Fitting an antibody to a CRM domain

How can one antibody surface satisfy greasy side chains, charges of both signs and exposed backbone at once? This site on a CRM domain-containing protein from Acidobacteriota poses that problem. A partly hydrophobic helix lies beside polar strands and loops, and any polar group the binder covers needs a partner to replace the water it loses.

The target sequence: MLTPRQRQHLKAKAHPLKANVHIGKAGLTDALAQELDVMLESLELMKLRLNQNTPEDEASAVEALTAKVPGLEVVRVLGHTVLVFRASRNKPTAYPLP

The starting antibody Fv: VH: QVQLQESGPGLVKPSETLSLTCTVSGFSISDHLWHWVRQAPGKGLEWLGVISVGESNSYNTPFTSRLTISVDTSKNQFSLKLSSVTAADTAVYYCAREVFMVLDHWGQGTLVTVSS VL: EIVLTQSPDFQSVTPKEKVTITCRASQSVLIFLHWYQQKPDQSPKLLIKHASRLESGIPSRFSGSGSGTDFTLTINSLEAEDAATYYCQQNFSYPLTFGQGTKLEIK

The two are predicted to dock like this:
């Protein structure tokens, strides 16, 4: 679980990032979750775009992130953008936490 | 199956606007990132820009003043407008889908010739 | 801007031989380096994604390796239909950039 100081640190590092992955109307499928696992191992810090039609479906997609992607932390949800983080399991992190 | 098809005029006069549309089938245009890439005859591939619903567009630096990429979600299409064209803009124009930071599907391409 | 430099620009090869094409990035692109095949008058076709993952439907004689700045596309036993131009491309940082291409011909 990230501390408030750690969340603020990651938000600052994420400022220039663009949302490279969209979670479509089908939500977080198992296939998308597997791809996110690979991408997080490489990138560690990512922005995702939520394309659901209702706030309830957006919330379900966000909840599925932590349920389907082991170790994923939701750093921030702002509008339709989700900031997610997971330090690499197999290499030194590019985002040491304070 | 995702399929992309470029359409538009194959001949454009100098100083006018090149206008192309990419029709997407198989997925909602709201769910992915969509690119334009071109290839001048006998040359390599040149990235023009990207659009995704709900994000600001990004354009390659040489094109920022002349290029507009737009989306029409009701038609599941995205479009390119390149103003003030010259012969240097003669190329095959491709649309492409980005998923997981890779361009996995491309249209067949359409040749646009800029000539008097 | 990340410059991708391929080697060689051109190679004339005999069927059944092993072919190696390299791509060097001017700065790290992590694993976000991809390889495309383009035959005459066709659009590019994705072969290898994320440095080393074979795209569905692509023959297993194609493989990719590398990370960071140095990447390799290998064709283990060249077939006649592999005569094409091959491009590496990075999608780590905008602008997206392509290598200059490597043209393979059959002897």
């Amino acid at each position: 679980m990230l501390t408030p100081r750690q969340r603020q640190h990651l938000k600052a590092k994420a400022h220039p990032l663009k949302a490279n992955v969209h979670i479509g109307k089908a939500g977080l499928t198992d296939a998308l979750a597997q791809e996110l696992d690979v991408m997080l191992e490489s990138l560690e810090l990512m922005k995702l775009r939520l394309n659901q039609n209702t706030p309830e479906d957006e919330a379900s997609a966000v909840e599925a992130l932590t349920a389907k992607v082991p170790g994923l932390e939701v750093v921030r949800v702002l509008g339709h953008t989700v900031l997610v983080f997971r330090a690499s399991r197999n290499k030194p992190t590019a985002y040491p936490l304070p | 199956q995702v399929q992309l098809q470029e359409s538009g005029p194959g001949l454009v006069k100098p100083s006018e606007t090149l206008s192309l549309t990419c029709t997407v089938s198989g997925f909602s245009i709201s769910d992915h990132l969509w690119h334009w890439v071109r290839q001048a005859p006998g040359k390599g591939l040149e990235w023009l820009g990207v659009i995704s619903v709900g994000e600001s567009n990004s354009y390659n630096t040489p094109f920022t003043s002349r290029l507009t990429i737009s989306v029409d979600t009701s038609k599941n299409q995205f479009s390119l407008k390149l103003s003030s064209v010259t012969a240097a803009d003669t190329a095959v124009y491709y649309c492409a889908r980005e998923v997981f930071m890779v361009l996995d599907h491309w249209g067949q391409g359409t040749l646009v010739t800029v000539s008097s | 801007e990340i410059v991708l430099t391929q080697s060689p620009d051109f190679q004339s090869v005999t069927p059944k031989e092993k072919v190696t094409i390299t791509c060097r990035a001017s700065q790290s692109v992590l694993i976000f380096l991809h390889w495309y095949q383009q035959k005459p008058d066709q659009s590019p076709k994705l072969l290898i994604k994320h440095a080393s993952r074979l795209e569905s439907g692509i023959p297993s004689r194609f493989s990719g390796s590398g990370s960071g700045t140095d990447f390799t596309l290998t064709i283990n036993s060249l077939e006649a239909e592999d005569a094409a131009t091959y491009y590496c491309q990075q999608n780590f940082s905008y602008p997206l950039t392509f290598g200059q291409g490597t043209k393979l011909e059959i002897k």

HC and LC mark the antibody's heavy and light chains, each numbered sequentially rather than by an antibody scheme; residues without either prefix belong to the target. Every structure here is predicted, and every binding verdict is computed from those structures rather than measured. Each mutant is built on the running best, initially the starting design.

1. Does HC Gly54Glu + LC Arg53Pro make this a weaker binder? Yes, it is predicted to be weaker. HC Gly54, in CDR-H2, only grazes Arg49, while LC Arg53, in CDR-L2, forms a salt bridge with Glu35. The mutant cannot be placed reliably on the target. Proline cannot keep that bridge, a plausible cause, although the two replacements are not tested separately.

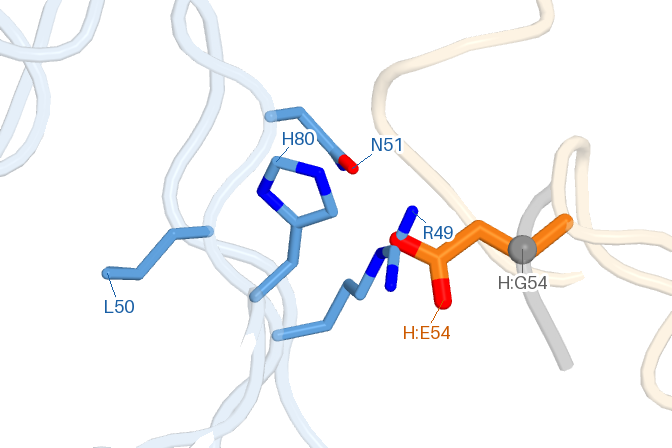
HC Gly54Glu laid onto the earlier pose, with the old side chain gray, the new one orange, and target residues Arg49, Leu50, Asn51 and His80 blue. Here and below, any dashes link polar atoms that lie close in one sampled model; some don't hold up in repeat predictions, and the text doesn't count them.

2. Judge HC Ser52Asp: does binding drop? No, predicted binding holds about steady. The CDR-H2 serine brushes His22, whereas aspartate hydrogen-bonds to it and forms a salt bridge with Arg49. HC Asp31 also gains a hydrogen bond to Asn53, and HC Val53 and HC Glu55 engage Arg49. These contacts do not explain the tie, and the running best stays.

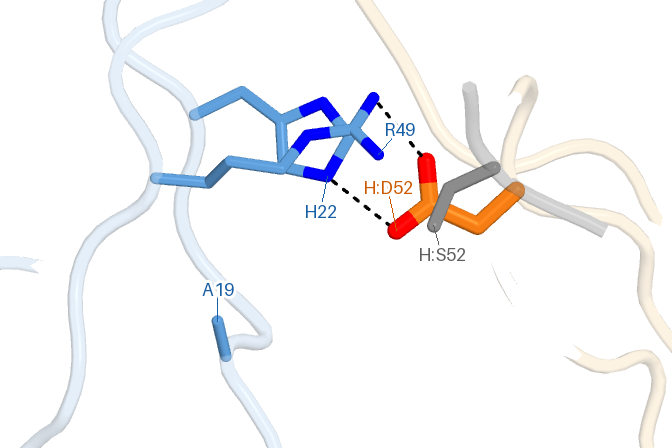
HC Ser52Asp beside target residues Ala19, His22 and Arg49.

3. Is HC Glu55Arg better, worse or a tie? Worse, by prediction. This CDR-H2 glutamate has only marginal contact with Ala19, yet arginine leaves the binding orientation uncertain. Reversing the charge near Lys18 and Arg49 may introduce repulsion.

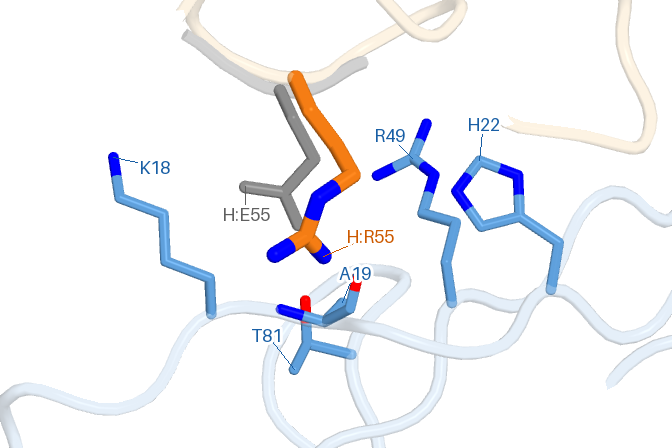
HC Glu55Arg laid onto the earlier pose, near target residues Lys18, Ala19, His22 and Arg49.

4. Should HC Phe100Tyr + LC Leu30Arg count as a gain? No, it loses binding in the model. HC Phe100, in CDR-H3, rests against Leu32, Glu35 and Met39, and LC Leu30, in CDR-L1, skims Ser42 and Leu43. No dependable complex emerges for the mutant. Both replacements add polarity along a largely greasy helix face, so either could be responsible.

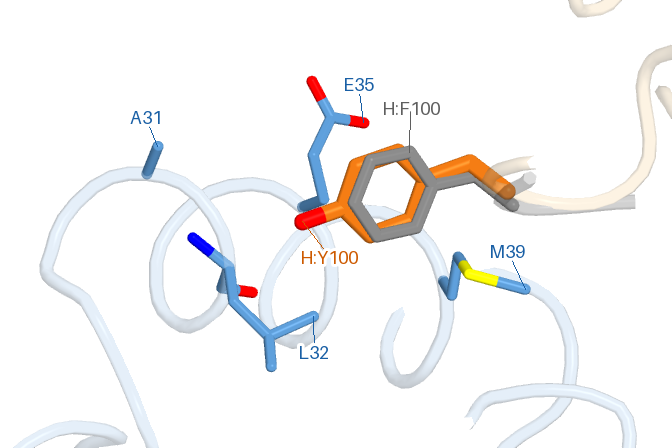
HC Phe100Tyr laid onto the earlier pose, with target residues Ala31, Leu32, Glu35 and Met39.

5. What is the verdict on LC Leu30Lys: tighter, looser or the same? Looser, as computed. Leucine's contact with Ser42 and Leu43 is faint, but lysine alone is enough to put the pose in doubt. Like the preceding mutant, this suggests that positive charge is poorly suited beside Leu43.

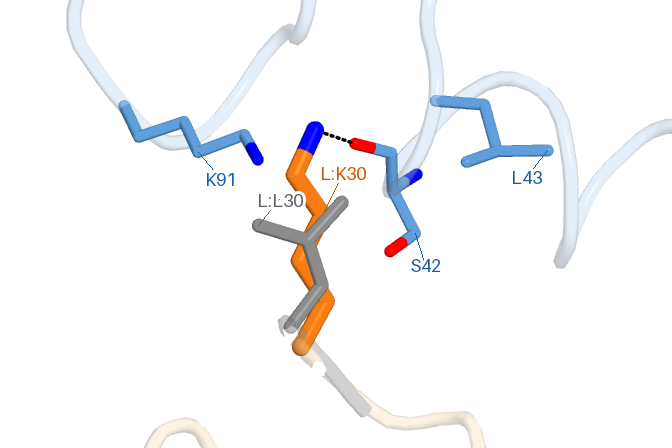
LC Leu30Lys with target residues Ser42, Leu43 and Lys91.

6. Would HC Gly54Asn + LC Ile31His bind more weakly than the running best, or more strongly? More weakly, the prediction suggests. HC Gly54 hardly reaches Arg49, while LC Ile31, in CDR-L1, sits against Ser42. Histidine may fit there less well, but without a trustworthy mutant structure neither replacement can be singled out.

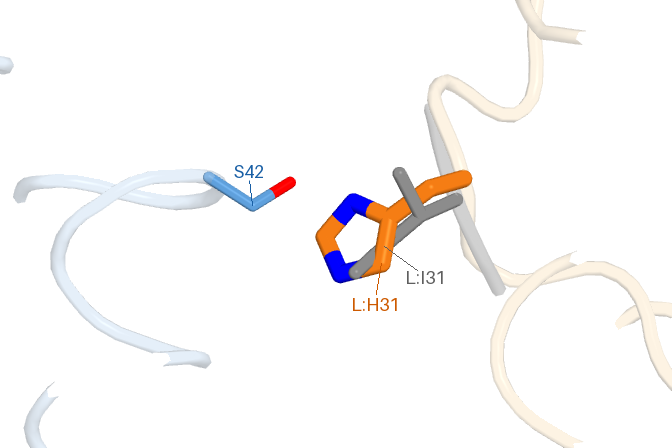
LC Ile31His laid onto the earlier pose, beside target residue Ser42.

7. Does HC Ser52Leu weaken the binder? Yes, weaker binding is expected. Serine's light contact with His22 gives way to an unsettled pose. Since aspartate is tolerated, this position probably prefers a compact polar side chain to a bulkier hydrocarbon.

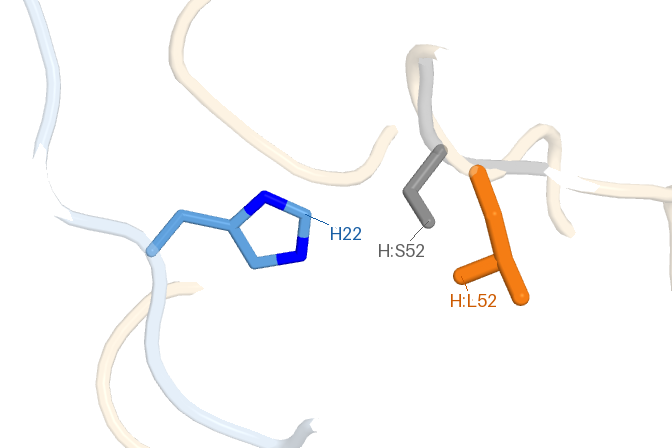
HC Ser52Leu next to target residue His22.

8. Consider HC Asp31Gln + HC His32Ile: does binding drop? Yes, it drops in the model. Both original CDR-H1 residues brush His22, and the aspartate also skirts Gly24, Lys25 and Asn51. Losing a negative charge near Lys25 could matter, but the mutant's contacts are uncertain and the histidine changes too.

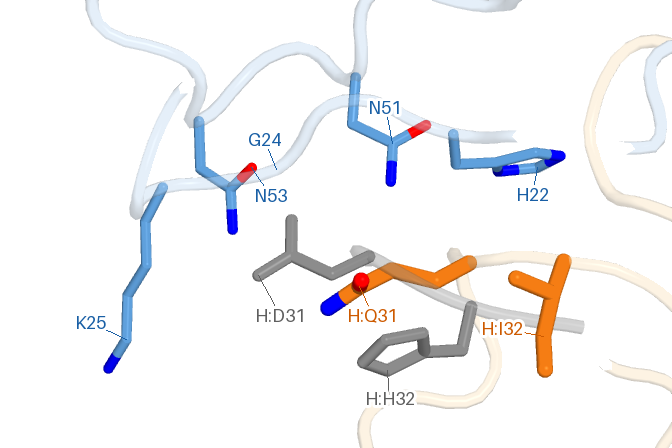
HC Asp31Gln + HC His32Ile with target residues His22, Gly24, Lys25, Asn51 and Asn53.

9. Which describes HC Leu33Asn + HC Ser58Gln: better, worse or a tie? Worse, as predicted by the model. HC Leu33, in CDR-H1, leans on His22, and HC Ser58, in CDR-H2, just reaches Lys18. The mutant has no well-defined placement, so it is unclear whether either amide finds a partner or which causes the loss.

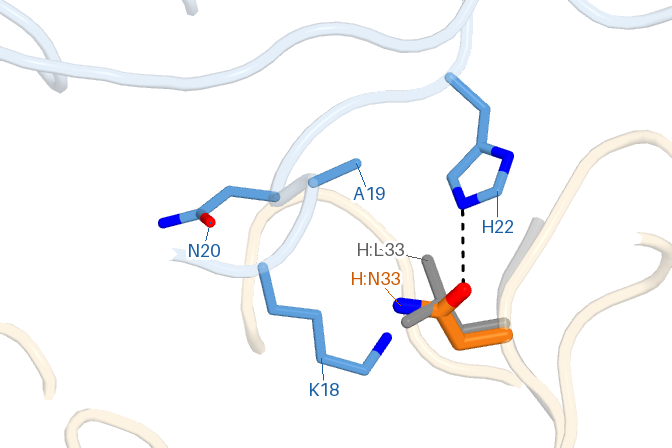
HC Leu33Asn among target residues Lys18, Ala19, Asn20 and His22.

10. Is HC Leu33Tyr + LC Ile31Pro a gain-of-binding mutant? No, it is predicted to lose binding. HC Leu33 meets His22 and LC Ile31 meets Ser42, and no reliable arrangement survives their replacement. The broad tyrosine ring might crowd its neighbors, or proline might distort CDR-L1.

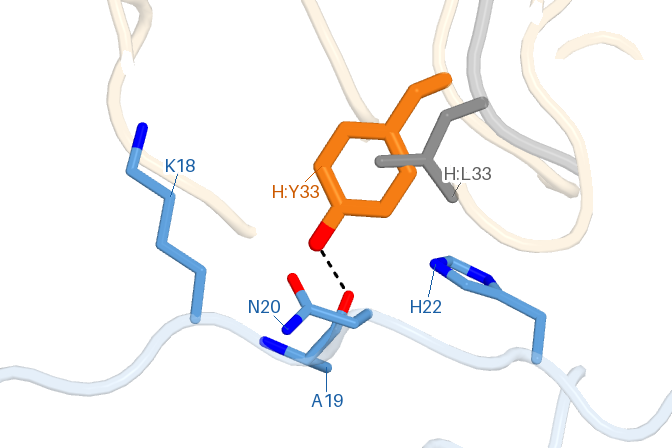
HC Leu33Tyr among target residues Lys18, Ala19, Asn20 and His22.

11. Does HC Met101Lys give tighter, looser or the same binding? Looser, in the prediction. This CDR-H3 methionine nestles against Asn20 and Met39, whereas the lysine version cannot be positioned with confidence. Lysine has a similar reach, so the likely cost is burying a charge beside Met39.

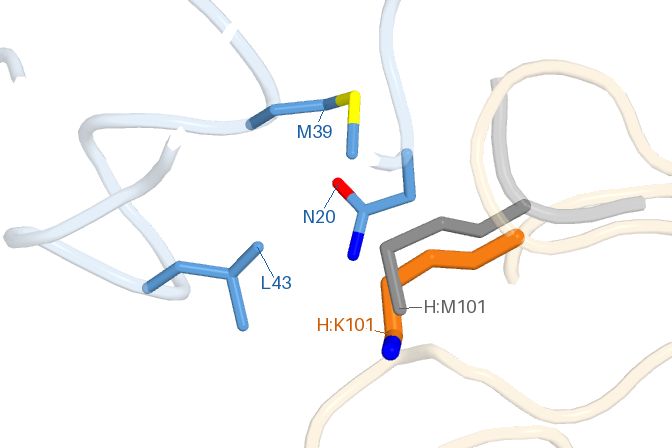
HC Met101Lys with target residues Asn20, Met39 and Leu43.

12. Would LC Ile31Met be weaker than the running best, or stronger? Weaker, most likely, on the computed evidence. Isoleucine lies against Ser42, and methionine leaves the pose unresolved. Both are hydrophobic, so isoleucine's branched shape may be what counts, which also fits the histidine and proline mutants.

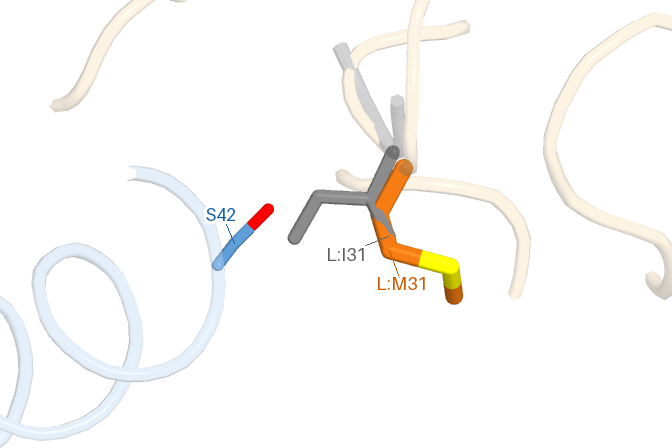
LC Ile31Met beside target residue Ser42.

13. Does HC Asp31Thr make a weaker binder? Yes, modelled binding is weaker. Aspartate's glancing contacts with His22, Gly24, Lys25 and Asn51 give way to an ill-defined complex. This time the position changes alone, strengthening the inference that its carboxylate is useful.

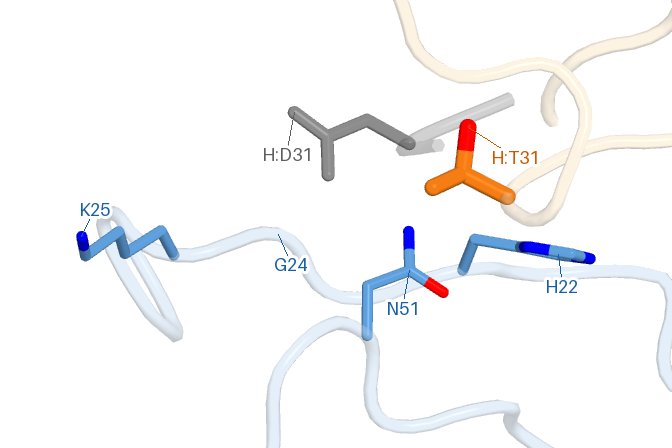
HC Asp31Thr with target residues His22, Gly24, Lys25 and Asn51.

14. Judge HC Gly54Tyr + HC Ser58Asp: does binding drop? No, predicted binding climbs, and this mutant becomes the running best. Where glycine only grazes Arg49, tyrosine lies across Arg49, Asn51 and Gln52 and hydrogen-bonds to the Gln52 backbone. HC Asp58 turns a faint contact with Lys18 into a salt bridge, and HC Asp31 gains a hydrogen bond to Asn53. Filling space and pairing charges may both help, but their shares cannot be separated.

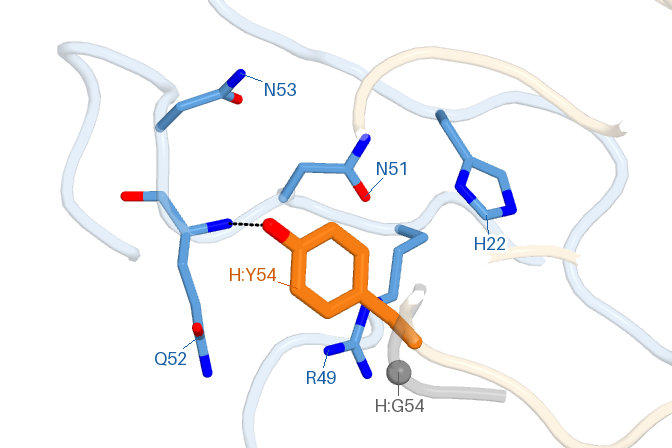
HC Gly54Tyr with target residues His22, Arg49, Asn51, Gln52 and Asn53.

15. Is adding HC Leu33Lys better, worse or a tie? Better, by prediction, and it is carried forward. Leucine's packing against His22 is exchanged for a hydrogen bond to the Ala19 backbone. Long, slender lysine can plausibly deliver a donor to a carbonyl that asparagine or tyrosine would struggle to meet, although neither of those is tested alone.

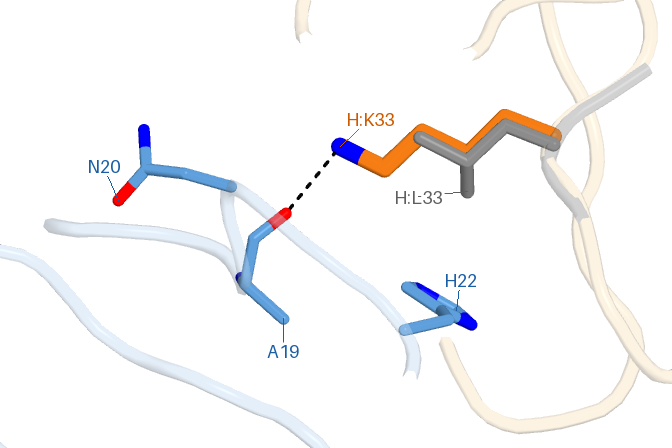
HC Leu33Lys with target residues Ala19, Asn20 and His22.

16. Should HC Ser52Asp, made on this running best, count as a gain? Yes, it gains predicted binding and is kept. Aspartate again converts a slight touch on His22 into a hydrogen bond, now without the Arg49 salt bridge, and HC Asp31 adds a hydrogen bond to Asn51. The same replacement only ties in the starting design, so its value appears to depend on its neighbors, though the contacts do not settle why.

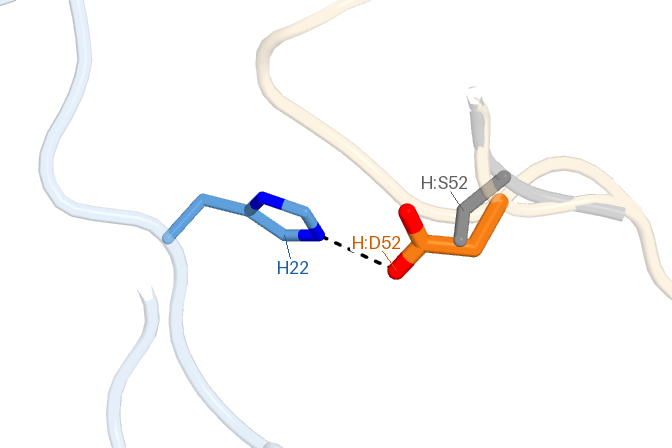
HC Ser52Asp beside target residue His22.

The overall best design carries HC Leu33Lys + HC Ser52Asp + HC Gly54Tyr + HC Ser58Asp, with LC unchanged, and is predicted to bind far better than the start.

Its sequence: VH: QVQLQESGPGLVKPSETLSLTCTVSGFSISDHKWHWVRQAPGKGLEWLGVIDVYESNDYNTPFTSRLTISVDTSKNQFSLKLSSVTAADTAVYYCAREVFMVLDHWGQGTLVTVSS VL: EIVLTQSPDFQSVTPKEKVTITCRASQSVLIFLHWYQQKPDQSPKLLIKHASRLESGIPSRFSGSGSGTDFTLTINSLEAEDAATYYCQQNFSYPLTFGQGTKLEIK

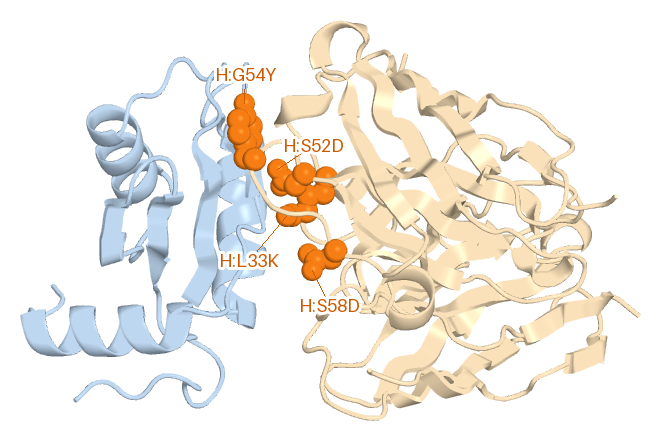
The whole final complex, with the target pale blue, the binder pale orange and the side chains that differ from the start as orange spheres.

What does this target want from a binder? Along the helix, the predictions favor well-fitted hydrophobic side chains. HC Phe100 covers Leu32, Glu35, Met39 and the strand residue Val21, while HC Met101 meets Asn20 and Met39. LC Leu30, LC Ile31 and LC Phe32 together cover Ser42 and Leu43, and LC Arg53 supplies a positive partner for Glu35.

Across the strands and loops, they favor specific polar partners: HC Asp31 for Asn51 and Asn53, HC Asp52 for His22, and HC Asp58 for Lys18. HC Lys33 and HC Glu55 engage the Ala19 backbone, the HC Ser30 backbone bonds to Asn51, and the aromatic HC Tyr54 ends up against His22, Arg49 and Asn51.

The predictions discourage positive charge at HC 55, HC 101 and LC 30, hydrophobic bulk at HC 52, losing the carboxylate at HC 31, and reshaping LC Ile31. They favor keeping the helix contacts intact and adding a charge only where a partner lies within reach.